# Changing a nanobody against a MADF domain protein

A tyrosine on one of the target's helices lay where the starting nanobody's N-terminus met its CDR3 loop. The target was a MADF domain-containing protein from Pancrustacea, and the site ran from its helices across a short strand to a tail bearing neighboring phenylalanines. All structures and outcomes here came from computation, with nothing measured.

Target sequence: MVSWTKEFLLEFIELFKAQEPLWFIKSKDYYNKQKRNQCYDLLLEKLKSIDPNASRDTITKKINNLRSSFRKEFKKVMASKVSGAAADQIYKPKLWYYEDLLFLKDQEEALDSTSSINDNNDMTVSTRHFFI

Starting nanobody: QVQLVESGGGSVQPGGSLRLSCVVSGYTISDLNNGWFRQVPGKGLEWVSGIKEEDGKPYYADSVKGRFTISQDNAKNTVYLQMNSLKPEDTAMYYCAAELPIGGGDLWITYWGKGTQVTVSS

Predicted structure:
Amino acid sequence: MVSWTKEFLLEFIELFKAQEPLWFIKSKDYYNKQKRNQCYDLLLEKLKSIDPNASRDTITKKINNLRSSFRKEFKKVMASKVSGAAADQIYKPKLWYYEDLLFLKDQEEALDSTSSINDNNDMTVSTRHFFI
Amino acid sequence: QVQLVESGGGSVQPGGSLRLSCVVSGYTISDLNNGWFRQVPGKGLEWVSGIKEEDGKPYYADSVKGRFTISQDNAKNTVYLQMNSLKPEDTAMYYCAAELPIGGGDLWITYWGKGTQVTVSS
């Protein structure tokens, strides 16, 4: 039986946090294919303990879901702060593992985009890529 | 950290040729998708060509197939676009770009060069 307990999810998140090449965009290793693949292999080995049929695709889909869920809650928190709200008016995340994903905070802020192709060699973040 | 610098643009007559170069730094060129986009002022960005890191193969937009050739030189960290049989509609700012997925591929980071102008006119 394949089941994600709360305990297993938190263990998965801690292992993911240790895999800086998969999320830390300022790391040189983030741009290193071999090191990223090694990180995915560690996560896959962990997941196979509860899902023998897990694949790299299973890992990538799970990471996407975690990041997407975190990003939605993070944006609500940040929007509530910009309004000049008192501390007791700041949005409280409903995602129970929100704090376990706070290590992604700076990455999500850096990835918020005003897309620009100008003299400064900008970057953009989107759902579009070269080969769609 | 990632930087892309284009060169080789200029003015040519229809039927002419140009070779664009893009020197990259901050990554090993075969580890990311590398490619070219172009933009005519007042219009959207158009993908032109790319090399997929997964298979190392070139891909082209239909509008440039048979006329443009993309390549890369790992020793020089350089991506090339050989443009032959140029037409007035190829006039645009050409941007080198590199991309990789974030997480599992729902989002992509794209790094852009500053662009190099190509003008095709008689």
């Amino acid at each position: 039986m394949v089941s994600w307990t709360k305990e297993f999810l938190l263990e998965f998140i801690e292992l993911f946090k240790a895999q800086e090449p998969l999320w830390f965009i300022k790391s040189k290793d983030y741009y290193n294919k071999q090191k990223r693949n090694q990180c995915y292999d560690l996560l896959l080995e962990k997941l196979k303990s509860i899902d023998p049929n897990a694949s790299r695709d299973t890992i990538t889909k799970k990471i996407n879901n975690l990041r997407s869920s975190f990003r939605k809650e993070f944006k609500k928190v940040m929007a509530s702060k910009v309004s000049g709200a008192a501390a007791d008016q700041i949005y409280k995340p409903k995602l129970w593992y929100y704090e376990d994903l706070l290590f992604l905070k700076d990455q999500e802020e850096a990835l918020d985009s005003t897309s620009s192709i100008n003299d400064n060699n900008d970057m953009t973040v989107s759902t579009r890529h070269f080969f769609i | 950290q990632v930087q892309l610098v284009e060169s080789g643009g200029g003015s040519v007559q229809p039927g002419g040729s140009l070779r664009l170069s893009c020197v990259v730094s901050g990554y090993t060129i075969s580890d990311l998708n590398n490619g070219w986009f172009r933009q005519v002022p007042g219009k959207g960005l158009e993908w032109v060509s790319g090399i997929k890191e997964e298979d190392g193969k070139p891909y082209y937009a239909d509008s440039v197939k048979g006329r443009f050739t993309i390549s890369q030189d790992n020793a020089k960290n350089t991506v090339y676009l050989q443009m032959n049989s140029l037409k007035p509609e190829d006039t645009a700012m050409y941007y080198c770009a590199a991309e990789l997925p974030i997480g599992g591929g729902d989002l992509w980071i794209t790094y852009w060069g500053k662009g190099t102008q190509v003008t095709v006119s008689s």

Numbering runs sequentially along each chain, without an antibody scheme. Each trial changed the incumbent, the best binder so far, and was compared with it.

## Trial 1: aspartates in place of Asn34 and Gly50

The pair ranked far worse and yielded no reliable pose. Asn34 in CDR1 and Gly50 in CDR2 had grazed target Phe130 and Phe131, respectively. Charges may have been unwelcome beside those greasy rings.

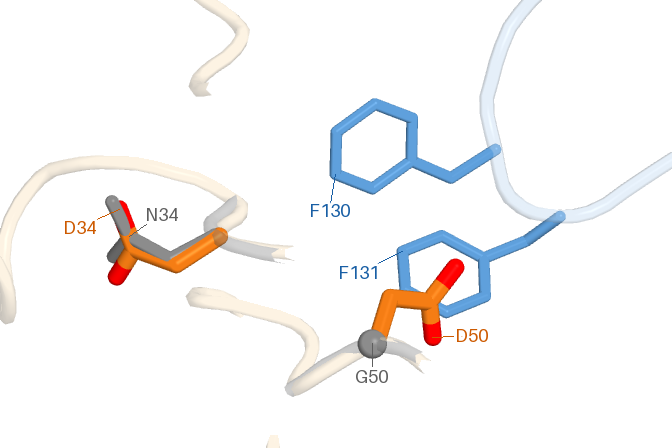
Aspartates in place of Asn34 and Gly50, overlaid on the earlier pose near target Phe130 and Phe131, with old side chains gray, new ones orange and target residues blue. The close-ups each come from a single predicted structure, whose polar contacts are dashed; the text goes by what most predictions agree on, which may be fewer bonds.

## Trial 2: tyrosine in place of Gly26

Predicted affinity decreased sharply, and the binder's placement became uncertain. Gly26 in CDR1 had only brushed target Tyr31, which explained little. The loop may have needed glycine's small size or backbone freedom.

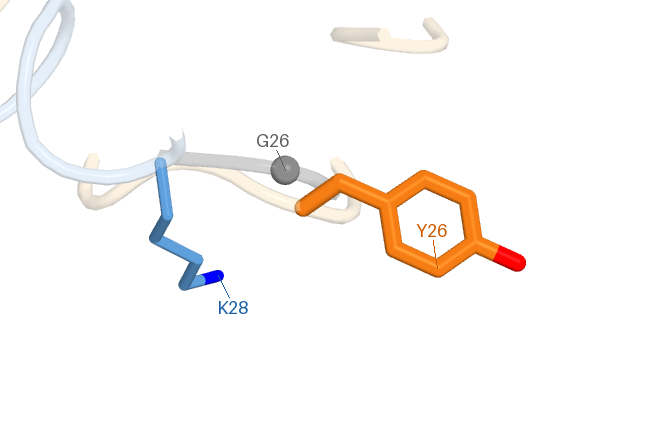
Tyrosine in place of Gly26, overlaid on the earlier pose near target Lys28.

## Trial 3: glycine in place of Ala98, glutamine in place of Ile102

These CDR3 changes underperformed badly in silico, leaving no trustworthy complex. Ala98 had skimmed target Phe130, while Ile102 had rested against target Leu111 and Val125. A looser backbone or a polar amide on that hydrophobic patch could have been responsible.

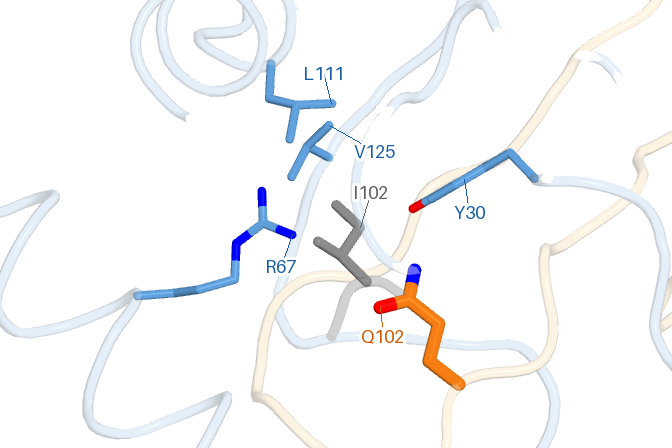
Glutamine in place of Ile102, overlaid on the earlier pose among target Tyr30, Arg67, Leu111 and Val125.

## Trial 4: isoleucine in place of Asp31, leucine in place of Ile102

This combination was computed to be highly unfavorable, with no dependable pose. The binder's Asp31, in CDR1, had packed against target Lys33 and hydrogen-bonded to its backbone, a bond isoleucine's side chain cannot make. Leucine kept position 102 hydrophobic but altered its branching; its share of the loss was unknown.

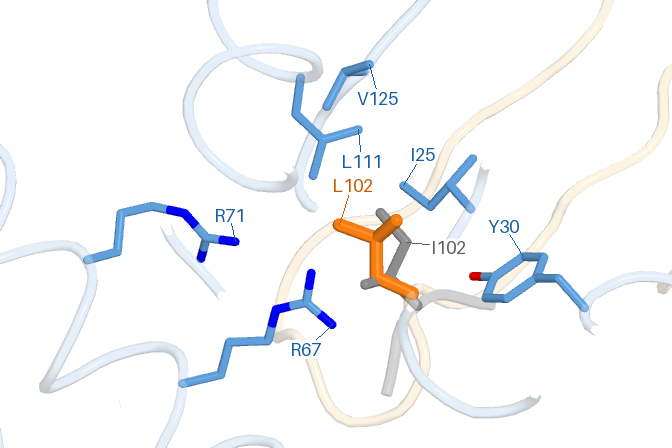
Leucine in place of Ile102, with target Ile25, Tyr30, Leu111 and Val125.

## Trial 5: lysine in place of Leu107

The ranking was essentially unchanged, so the starting design stayed. Leu107 in CDR3 had lain against target Arg71, Val125, Ser126 and Thr127. Lysine kept the Val125 contact and brought a like charge near Arg71, suggesting that the position could tolerate a long, charged side chain.

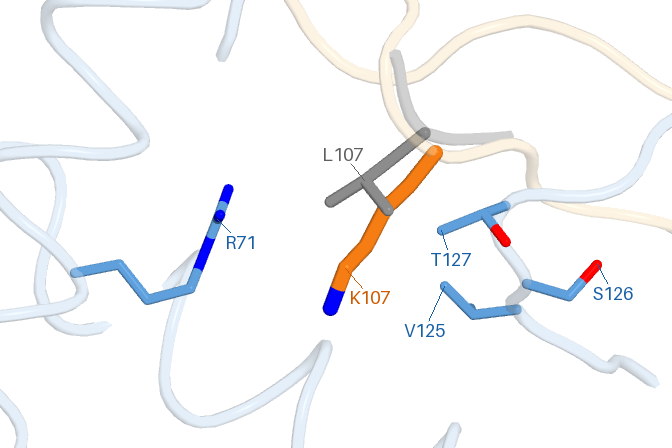
Lysine in place of Leu107, beside target Arg71, Val125, Ser126 and Thr127.

## Trial 6: serine in place of Ala97

This small change ranked far worse, and no convincing pose emerged. Ala97, at the base of CDR3, had packed against target Phe130. An added hydroxyl might have disturbed the local structure, but the contacts did not account for so large a loss.

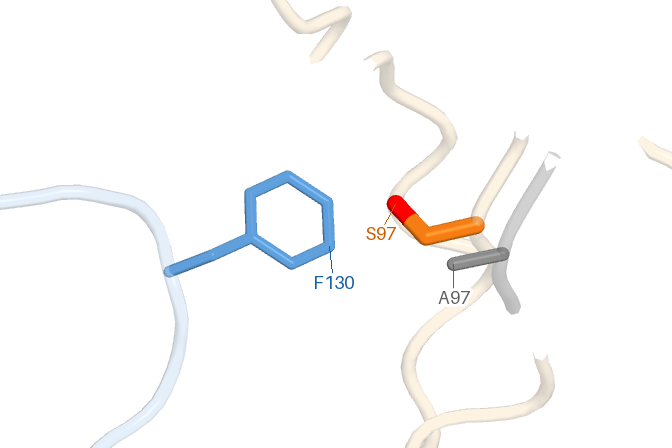
Serine in place of Ala97, next to target Phe130.

## Trial 7: phenylalanine in place of Leu32, isoleucine in place of Leu100

Predicted affinity increased greatly, and this variant became the incumbent. Leu32 in CDR1 had scarcely reached target Tyr31, whereas phenylalanine packed against both Tyr31 and Arg36. In CDR3, Ile100 kept leucine's contacts with target Tyr30 and Tyr31. A broad ring suits aromatic and arginine neighbors, so fuller packing was a plausible cause, though neither change was tested alone.

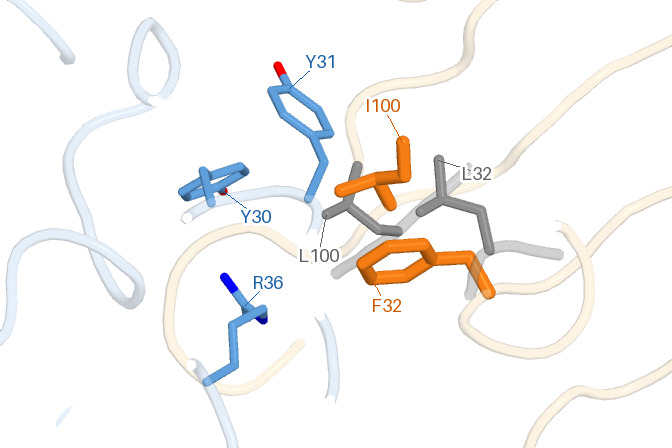
Phenylalanine in place of Leu32 and isoleucine in place of Leu100, with target Tyr30, Tyr31 and Arg36.

## Trial 8: arginine in place of Leu107

Arginine outperformed leucine in silico and was carried forward. In the incumbent, Leu107 had packed only against target Thr127. Arginine lay along target Arg71 and Val125 and formed a salt bridge with Glu108, despite the like charges of Arg67 and Arg71 nearby. Its reach and flat guanidinium group may explain a bridge that lysine had not made. The binder's Asp106 also gained a hydrogen bond to target Asn64.

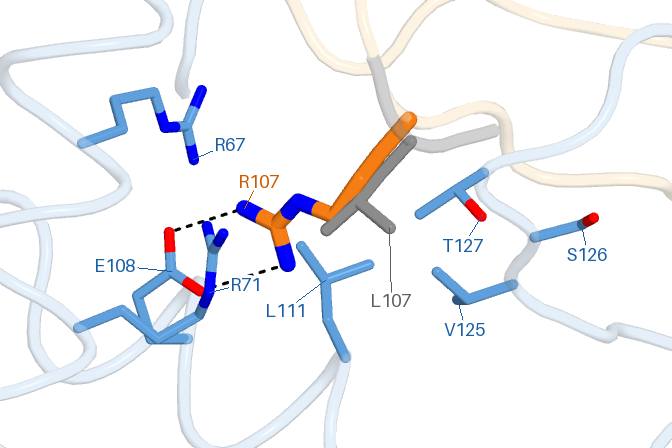
Arginine in place of Leu107, among target Arg67, Arg71, Glu108 and Val125.

## Trial 9: leucine in place of Ser30, glycine in place of Tyr111

The variant ranked far below the incumbent. Position 30 in CDR1 made no lasting target contact before or after. Tyr111 in CDR3, however, had hydrogen-bonded to target Tyr31 and packed against Tyr31 and Met123, while glycine merely brushed Asp122 and Met123. Losing the ring and its hydroxyl was the likelier cause.

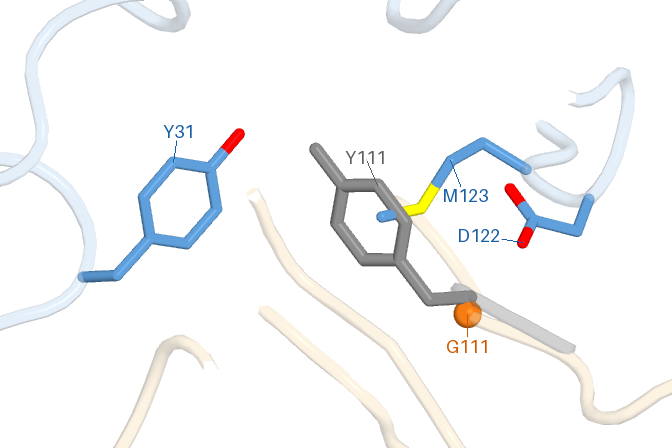
Glycine in place of Tyr111, with target Tyr31, Asp122 and Met123.

## Trial 10: serine in place of Glu99, lysine in place of Arg107

Together these CDR3 changes brought a steep decrease in predicted affinity. Glu99 had hydrogen-bonded to target His129 and the backbone of Phe130; the shorter serine only packed against Phe130. Lysine lost the salt bridge to target Glu108 yet stayed near the positive Arg71. The pose also shifted, perhaps because polar anchors had been removed at both positions.

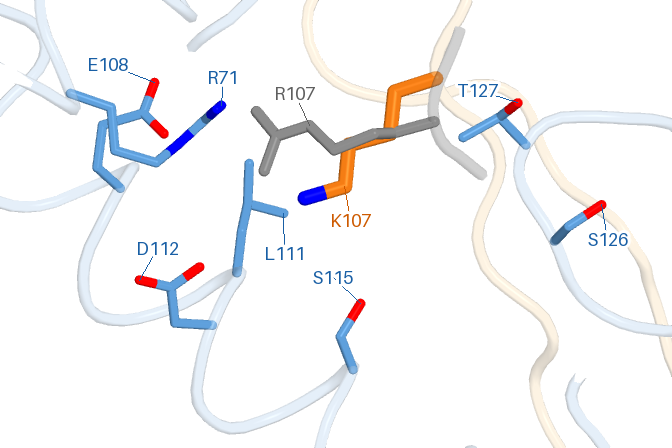
Lysine in place of Arg107, with target Arg71, Glu108 and Leu111.

## Trial 11: isoleucine in place of Asp31, arginine in place of Lys52

This pair was computed to be unfavorable. Ile31 packed against target Tyr31 and Lys33 but gave up aspartate's hydrogen bond, and the binder's Phe32 lost contact with target Arg36. In CDR2, Arg52 rested on target Phe131 as lysine had. Both trials with Ile31 had lost ground, which hinted at a preference for aspartate without isolating it.

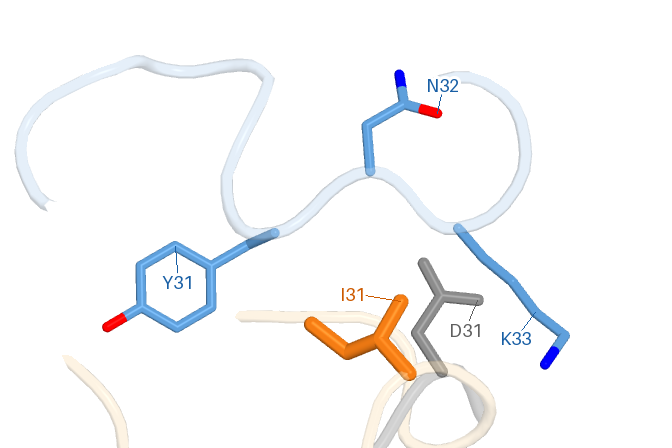
Isoleucine in place of Asp31, beside target Tyr31, Asn32 and Lys33.

## Trial 12: leucine in place of Gly50, glutamine in place of Glu99

The design ranked worse. Leu50 packed against target Phe131, which glycine had only grazed. Gln99 still touched target Phe130 but lost glutamate's hydrogen bonds there and at His129. Since serine had lost them too, the carboxylate may have mattered more than side-chain length, although crowding by leucine remained possible.

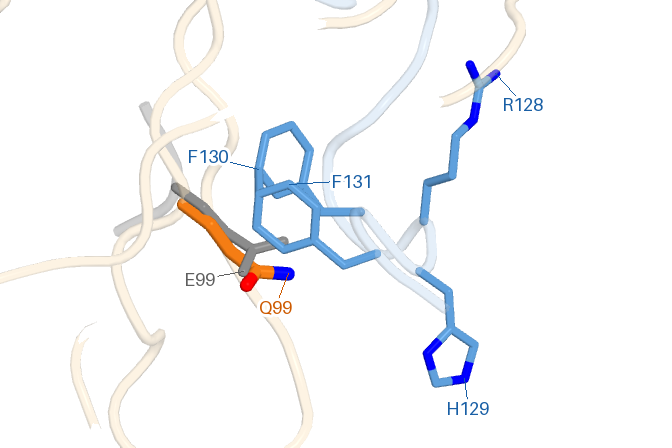
Glutamine in place of Glu99, with target His129, Phe130 and Phe131.

## Trial 13: leucine in place of Ile100, proline in place of Arg107

Predicted affinity decreased. Restoring Leu100 kept the contact with target Tyr31 but dropped Tyr30. Proline made no persistent target contact, forfeiting arginine's packing and its bridge to target Glu108. Its rigid ring may also have reshaped CDR3.

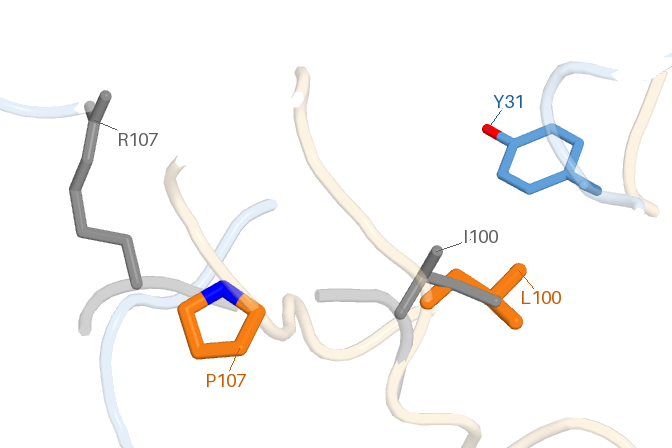
Leucine in place of Ile100 and proline in place of Arg107, with target Tyr31 and the old binder overlaid on the new pose.

## Trial 14: lysine in place of Ala97, valine in place of Thr110

These CDR3 changes ranked better, and both entered the incumbent. Each position lost its packing against target Phe130, and Lys97 found no stable partner on the target. Val110 kept the backbone hydrogen bond to target Thr124, consistent with valine's liking for strands. The backbones of binder Gly103 and Gly104 regained hydrogen bonds to target Tyr40 and Asn64, while other contacts disappeared. A resettled loop might explain the gain, but the contacts did not show why lysine was tolerated where serine had not been.

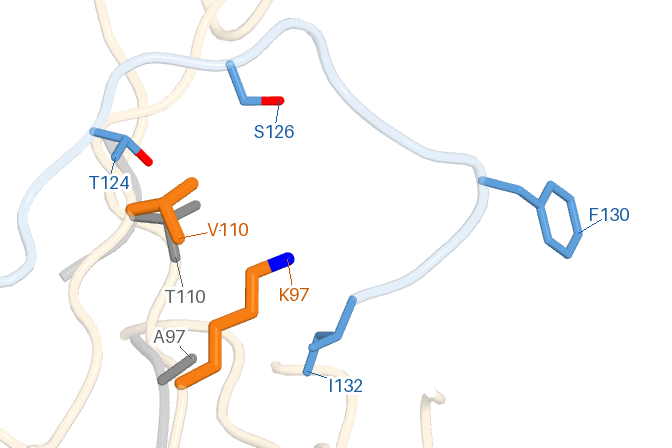
Lysine in place of Ala97 and valine in place of Thr110, with target Thr124, Ser126, Phe130 and Ile132.

## Trial 15: asparagine in place of Gly104

This lone CDR3 change was computed to be strongly unfavorable. Asparagine kept glycine's backbone bond to target Asn64, packed against Thr60 and Asn64, and hydrogen-bonded to Thr60. Yet binder Gly103 lost its bond to target Tyr40, and binder Asp31 its bond to target Lys33. The added side chain probably disturbed a turn that suited glycine.

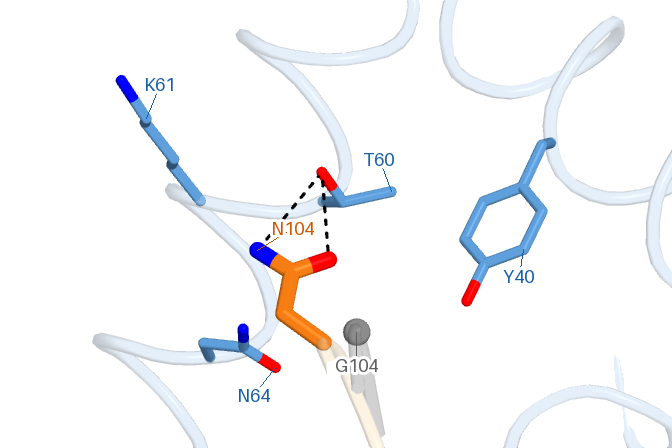
Asparagine in place of Gly104, with target Tyr40, Thr60, Lys61 and Asn64.

## Trial 16: tryptophan in place of Ile102, asparagine in place of Asp106

The variant underperformed the incumbent in silico. Tryptophan kept isoleucine's contacts with target Leu111 and Val125 and spread to Ile25, Arg67, Gln107 and Glu108. Asn106, also in CDR3, packed against target Asn64 as aspartate had. Meanwhile, binder Gly103 lost its bond to target Tyr40, and binder Arg107 no longer packed against target Arg71. The bulky ring may have displaced its neighbors, or the missing negative charge may have mattered near the target's arginines.

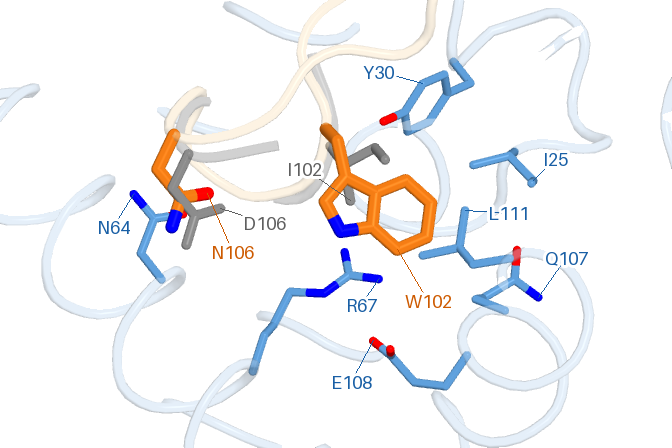
Tryptophan in place of Ile102 and asparagine in place of Asp106, with target Ile25, Asn64, Arg67, Glu108 and Leu111.

## The final design

The best design came from trial 14 and carried Phe32, Lys97, Ile100, Arg107 and Val110. It ranked far better than the start, with a confidently predicted interface.

Final nanobody: QVQLVESGGGSVQPGGSLRLSCVVSGYTISDFNNGWFRQVPGKGLEWVSGIKEEDGKPYYADSVKGRFTISQDNAKNTVYLQMNSLKPEDTAMYYCKAEIPIGGGDRWIVYWGKGTQVTVSS

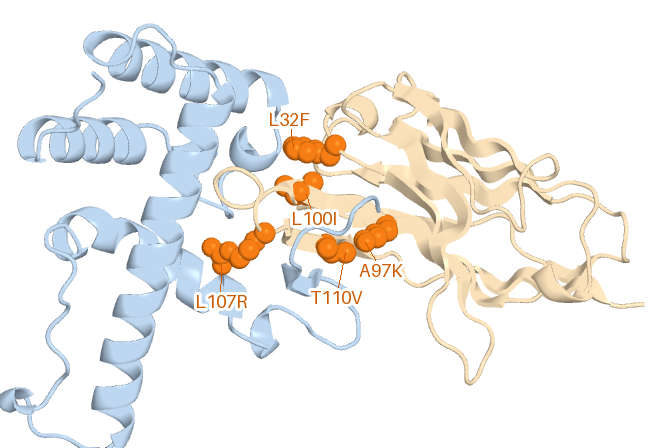
The final complex, with the target pale blue, the binder pale orange and the side chains that differ from the start as orange spheres.

## What this target wants

The predictions favored aromatic and hydrophobic packing around target Tyr30 and Tyr31, supplied by binder Phe32 and Ile100, with Tyr111 adding a hydrogen bond. Binder Asp31 and Glu53 offered acidic partners for target Lys33, while Trp47, Lys52 and Tyr59 covered target Phe131.

In CDR3, they favored a compact hydrophobic residue at 102 against target Leu111 and Val125, glycine at 104, and arginine at 107 to reach target Glu108. The backbones of binder Trp108, Val110 and Trp112 paired along target Ser126, Thr124 and Asp122.

The clearest changes to avoid, each tested alone, were tyrosine at 26, serine at 97 and asparagine at 104. Paired trials also argued against aspartates beside the target's phenylalanines and against replacing binder Asp31, Ile102, Tyr111 or Glu99, although Glu99 had no steady contact in the final model. Extra contacts did not ensure higher predicted affinity, particularly when existing hydrogen bonds were lost.